Engineer: The target is a cupin domain protein from Actinomycetes: MTTWVLSGDDGRNGLTVARIRVVRPASRRPEDQRVHPGRDWFTVLSGTIELLLGEREVLVHEGEAASFSTMTPHAFGARGGPAEVIAVFDPDGERNHVDA

The starting minibinder is: EINEPDLTLERIPSGEETIIVIEDPNGNPKPITLYLKRERKGDILRVTLKLKYKNKKLKVEFEIILKPQ

Predicted structure:
């Protein structure tokens, strides 16, 4: 997975906007799913994303966008080959996993 | 099979600039407005993204190759 941060911010007081190239399927291990306050949004530029929300799987196809509560355990990956997305998320959510 | 009360799926048109309003992922009550354009030219998808957030403006343009290399 390759991430290009488009927003330029690296801190807790910013917004992360990123272009992401996803090449692997989503992890099926529940412990790999994230939980944090807020809401994420992404749109699929090419390919197909499998979005995992707990035990549910949702396919998000090229030209579609998904918005979901990040209080639900979540993960994403590519289905059927590489996918590229634009995502908007809270950088503090990622740091919460690292700071623990 | 499971209900998804906190999931929204939307289709974004291609070929024109689309205005997208999303909730601030940081929980701020003021929503964020994105301007997204996806334009296909042969095997290339040109993408333009614009937004304003707090004291910052973002505008990026990039191209994605849609064929395998």

Where does it sit?

Analyst: Its first strand pairs with the target's Gly63–Ser69 stretch, while other strands cover a largely hydrophobic face including target Leu15, Trp41, Leu45 and Ile86. All structures and binding effects here are computational predictions, not experimental measurements.

Engineer: Binder Glu10, in strand 1, forms a backbone hydrogen bond with target Ala65. Does p.Glu10Lys raise, lower or preserve predicted binding?

Analyst: It preserves it. Lysine keeps that bond, which needs no particular side chain.

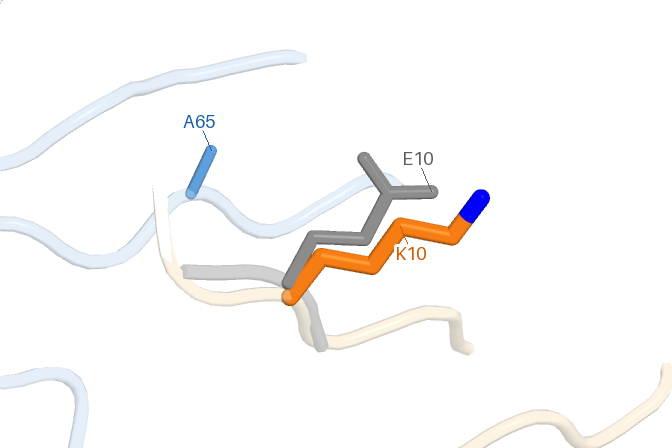
The p.Glu10Lys change beside target Ala65, with the old side chain gray, the new one orange and target residues blue. Only one of the repeated predictions is pictured each time, with dashes for its possible hydrogen bonds; only those that persist from model to model count as bonds in the text.

Engineer: Binder Ile12 packs against target Ala65 and bonds to Gly63's backbone. My budget only covers predicted improvements. Does p.Ile12Leu qualify?

Analyst: It doesn't; predicted binding is flat. Leucine, similarly sized and hydrophobic, keeps both interactions.

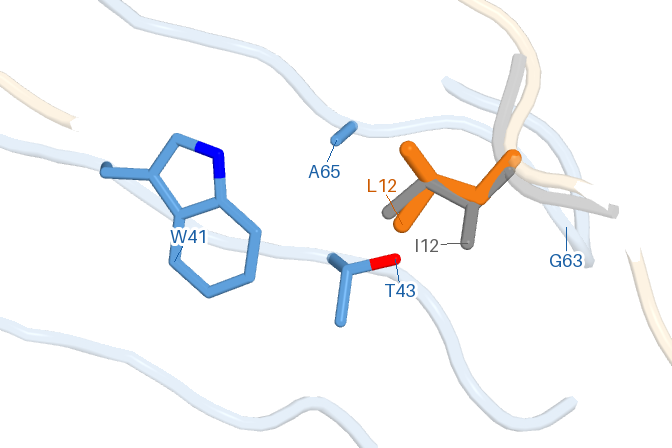
The p.Ile12Leu change with target Trp41, Thr43, Gly63 and Ala65.

Engineer: Binder loop residue Glu4 forms a salt bridge with target Arg56. Does p.Glu4Asp reduce predicted affinity?

Analyst: No, it leaves it about as is. The shorter acid still reaches the arginine.

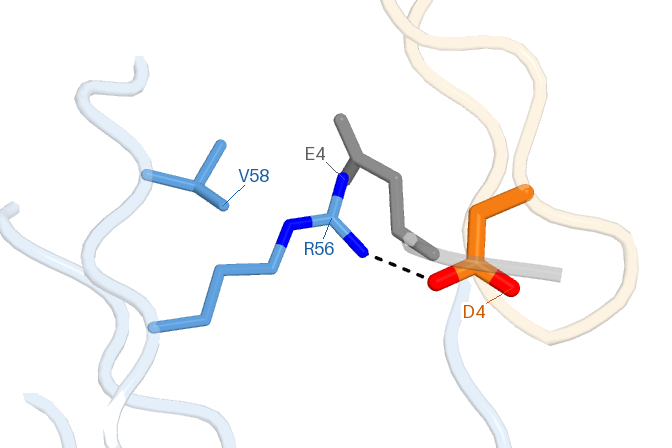
The p.Glu4Asp change with target Arg56 and Val58.

Engineer: Binder Leu51, in strand 4, grazes target Val17. Which way does p.Leu51Phe move predicted binding?

Analyst: It holds about level. The ring reaches target Leu6, Ser7 and Val17, but binder Glu23 loses contact with target Arg39, so gains and losses may cancel.

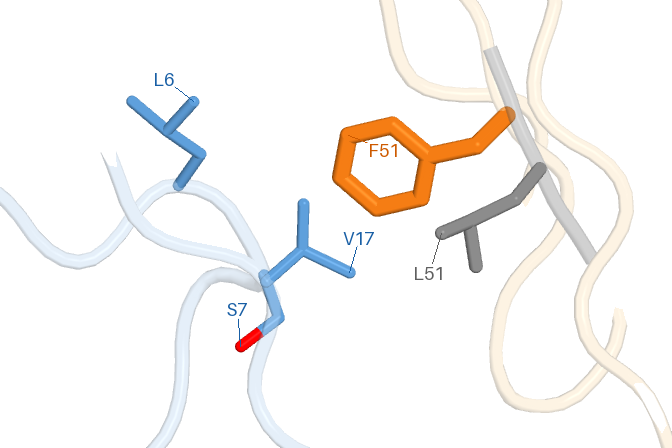
The p.Leu51Phe change with target Leu6, Ser7 and Val17.

Engineer: Binder Thr8 pairs with target Ser67 through the backbone. Does p.Thr8Val qualify as a predicted improvement?

Analyst: It doesn't; the prediction is flat. Valine has the same strand-friendly branching and keeps the pairing, suggesting the hydroxyl is dispensable.

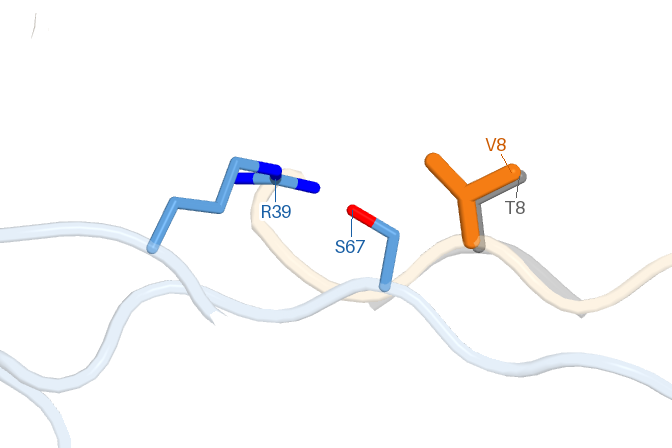
The p.Thr8Val change with target Arg39 and Ser67.

Engineer: Binder Ile2, in the opening loop, rests against target Arg56. Does p.Ile2Val reduce expected affinity?

Analyst: No, it stays much the same. Valine makes no lasting target contact, so that packing probably contributes little.

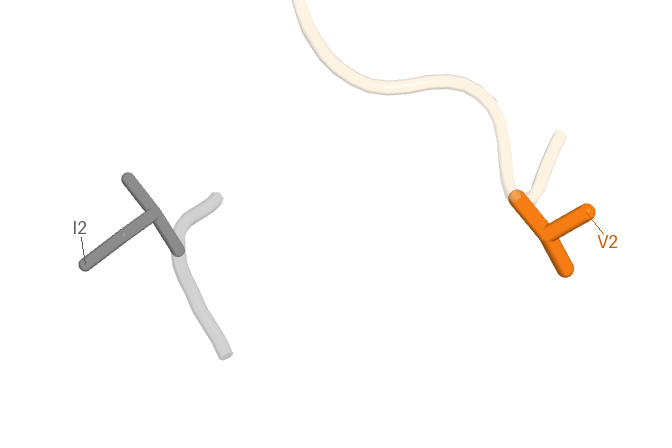
The p.Ile2Val change, with the old binder overlaid on the new pose and no target residue near enough to draw.

Engineer: Binder Leu36, in strand 3, brushes target Thr43 and Ile86. Is p.Leu36Phe predicted to raise, lower or preserve binding?

Analyst: Preserve it. Phenylalanine settles against target Thr43 and Leu45 while binder Arg38 loses its Leu45 contact, perhaps trading one cover for another.

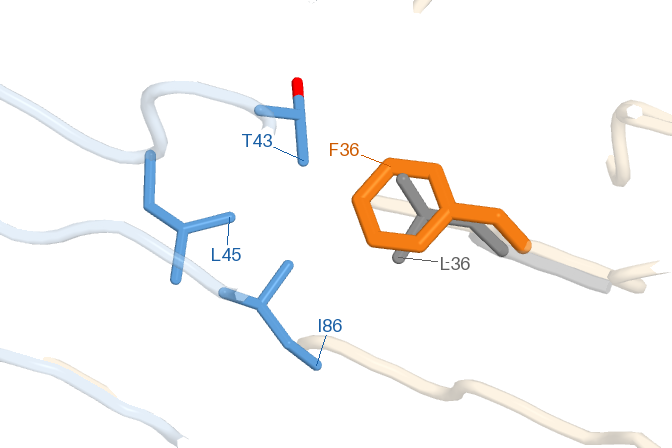
The p.Leu36Phe change with target Thr43, Leu45 and Ile86.

Engineer: Binder Leu58, in strand 5, lies against target Leu6, Ser7 and Val17. Does p.Leu58Met earn a place in my budget?

Analyst: It doesn't; computed binding is flat. Methionine keeps Leu6 and Ser7 but loses Val17. A flexible hydrophobic chain apparently suffices.

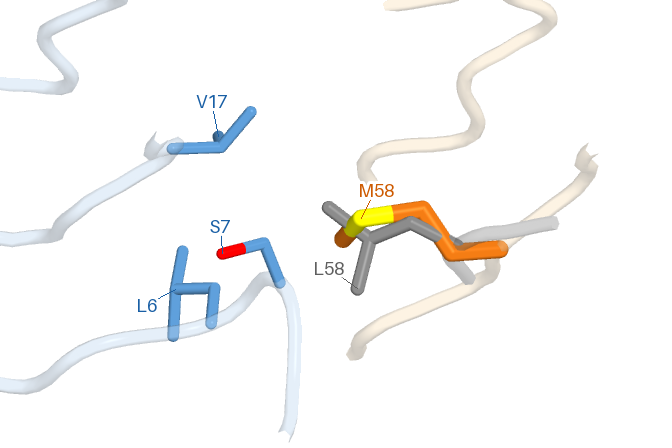
The p.Leu58Met change with target Leu6, Ser7 and Val17.

Engineer: Back to binder Glu10 and its backbone bond with target Ala65. Does p.Glu10Ser reduce predicted affinity?

Analyst: No, it is essentially unchanged. The bond survives, so in this design the backbone seems to matter more than side-chain length or charge.

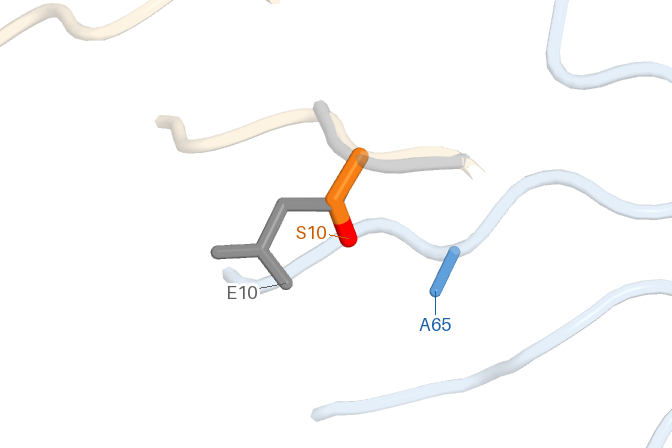
The p.Glu10Ser change beside target Ala65.

Engineer: Binder Glu4 still pairs with target Arg56. What does p.Glu4Pro do to predicted binding?

Analyst: It preserves it. Proline loses the salt bridge and holds no stable target contact, suggesting that bridge is optional. The starting design remains the running best.

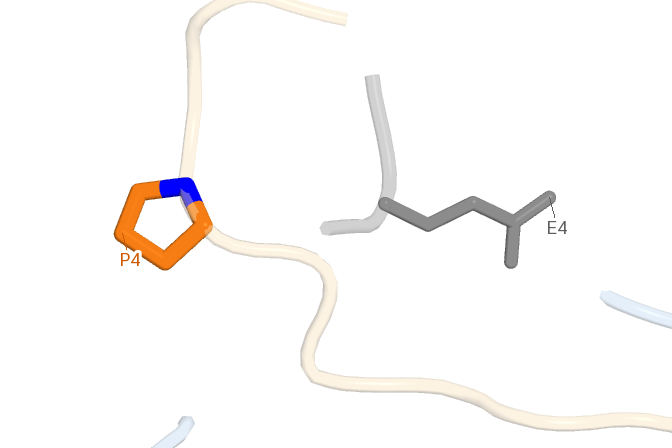
The p.Glu4Pro change, with the old binder overlaid on the new pose and no target residue near enough to draw.

Engineer: Binder Arg38, in strand 3, leans on target Leu45. Is p.Arg38His worth funding?

Analyst: It isn't; predicted binding falls sharply. The variant cannot be placed reliably on the target, so contacts offer no explanation. Histidine is shorter and mostly uncharged, and either difference might matter.

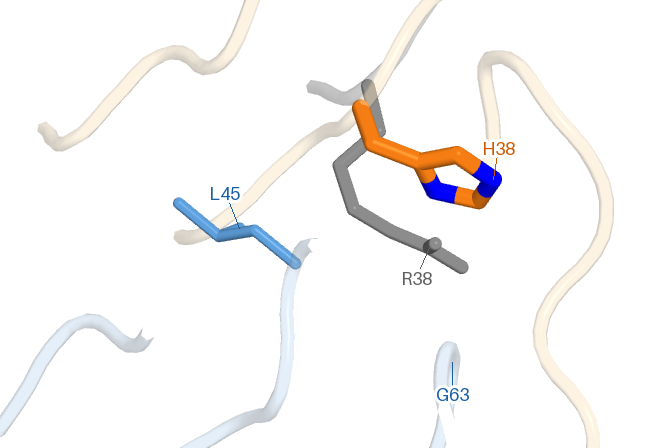
The p.Arg38His variant overlaid on the earlier pose, with target Leu45 and Gly63.

Engineer: Binder Glu23, in strand 2, packs against target Arg39 and forms a salt bridge with it. Does p.Glu23Ala reduce predicted affinity?

Analyst: No, it raises it, giving a new running best. Alanine still touches Arg39, and a backbone hydrogen bond replaces the salt bridge. The smaller side chain may let the backbones approach, which could outweigh an exposed charge pair.

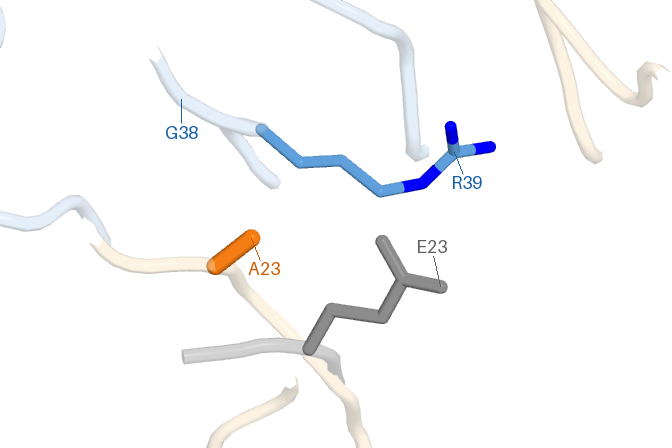
The p.Glu23Ala change with target Gly38 and Arg39, the old binder overlaid on the new pose.

Engineer: We carry Ala23 forward. Binder Phe62, in strand 5, sits against target Arg19, Leu45 and Ile86. Does p.Phe62His raise, lower or preserve modelled binding?

Analyst: It lowers it greatly. Histidine touches target Leu6 and hydrogen-bonds to Arg19, but leaves Leu45 and Ile86. Binder Leu49 also loses Ile86. A polar ring probably suits that hydrophobic patch poorly, even with the added bond.

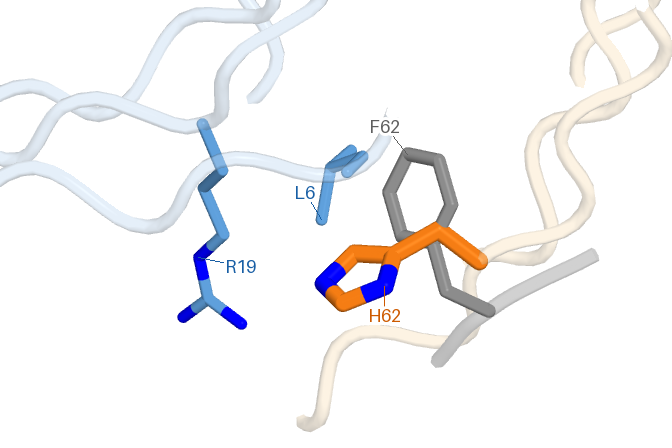
The p.Phe62His change with target Leu6 and Arg19, the old binder overlaid on the new pose.

Engineer: Binder Lys56, also in strand 5, only skims target Asn13. Does p.Lys56Phe qualify for my budget?

Analyst: It qualifies; predicted binding goes up, and this becomes the running best. The ring lies against target Ser7, Asn13 and Leu15, and binder Ile22 now reaches Leu15 too. Replacing a flexible, charged chain with an aromatic one probably buries that leucine better.

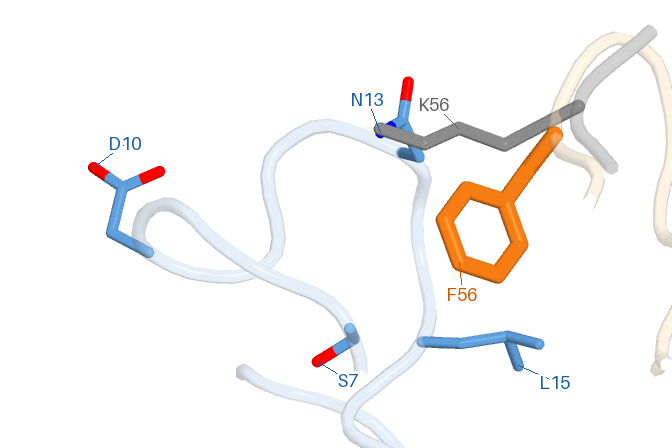
The p.Lys56Phe change with target Ser7, Asp10, Asn13 and Leu15.

Engineer: With Ala23 and Phe56 in place, binder Glu10 still bonds to target Ala65's backbone. Does p.Glu10Lys reduce predicted affinity in this step?

Analyst: Yes, it reduces it. The bond persists, but binder Asp6, Leu9 and Asp24 lose contacts with target Thr72, Ala66 and Asp90, respectively. The local contacts don't explain why. This change was neutral earlier, so tolerance apparently depends on the surrounding design.

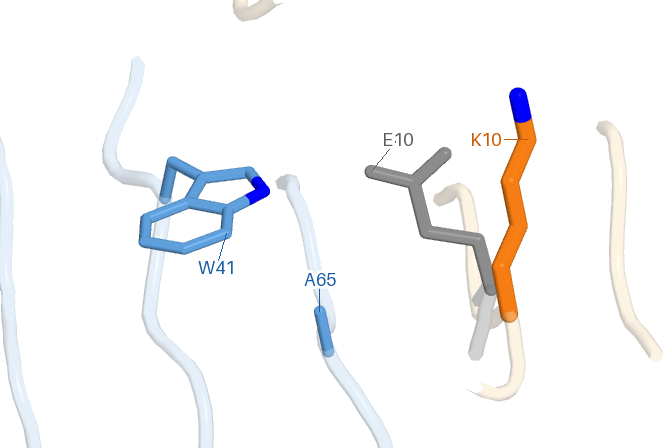
The p.Glu10Lys change with target Trp41 and Ala65.

Engineer: In the running best, binder Arg38 only lightly touches target Leu45, Glu62 and Gly63. How does p.Arg38Leu affect predicted binding?

Analyst: It lowers it steeply. Leucine merely grazes Leu45, while binder Ile12 loses target Trp41 and Ile22 loses Leu15. Since histidine also fares badly, arginine's length or charge, perhaps near target Glu62, may matter more than its sparse contacts suggest.

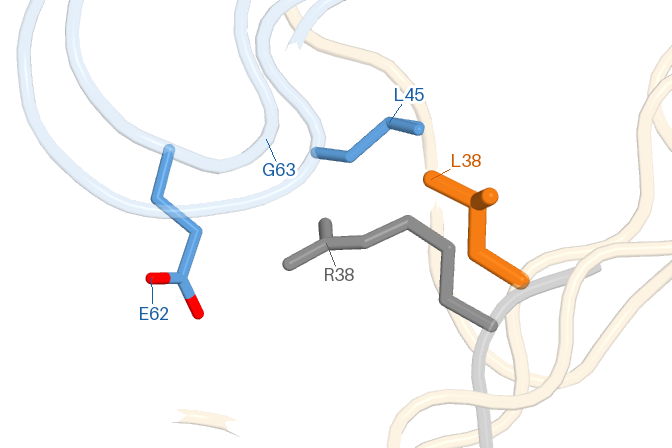
The p.Arg38Leu change with target Leu45, Glu62 and Gly63.

Engineer: Which design comes out best overall?

Analyst: The one carrying p.Glu23Ala + p.Lys56Phe, predicted to bind far better than the start, with a confidently modelled interface: EINEPDLTLERIPSGEETIIVIADPNGNPKPITLYLKRERKGDILRVTLKLKYKNFKLKVEFEIILKPQ

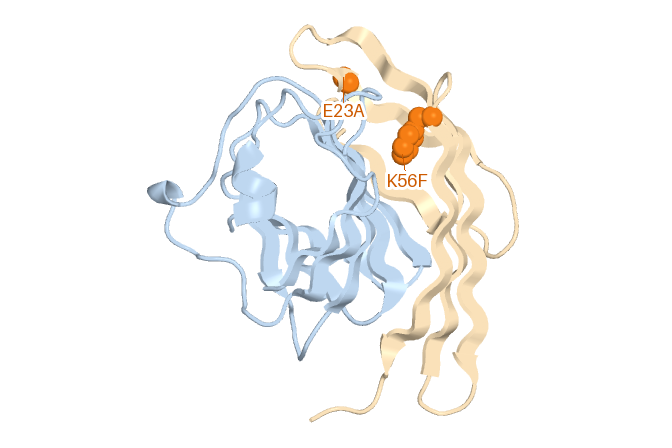
The final complex, with the target pale blue, the binder pale orange and side chains differing from the start as orange spheres.

Engineer: What does this target want from a binder?

Analyst: The predictions favor backbone pairing from binder positions 6, 8, 10 and 12 to target Ser69, Ser67, Ala65 and Gly63, plus a small residue at 23, whose backbone meets target Arg39.

They also favor hydrophobic cover: binder Phe62 over target Leu45 and Ile86, Phe56 over Leu15, and aliphatic chains at 20, 22 and 34 across Trp41 and Val88. Binder positions 2 and 4 look forgiving, and extra bulk at 36 or 51 brings no predicted gain, though those changes appear only in the starting design.

Finally, they favor keeping binder Arg38 over histidine or leucine, avoiding polar histidine at 62, and avoiding lysine at 10 once Ala23 and Phe56 are present.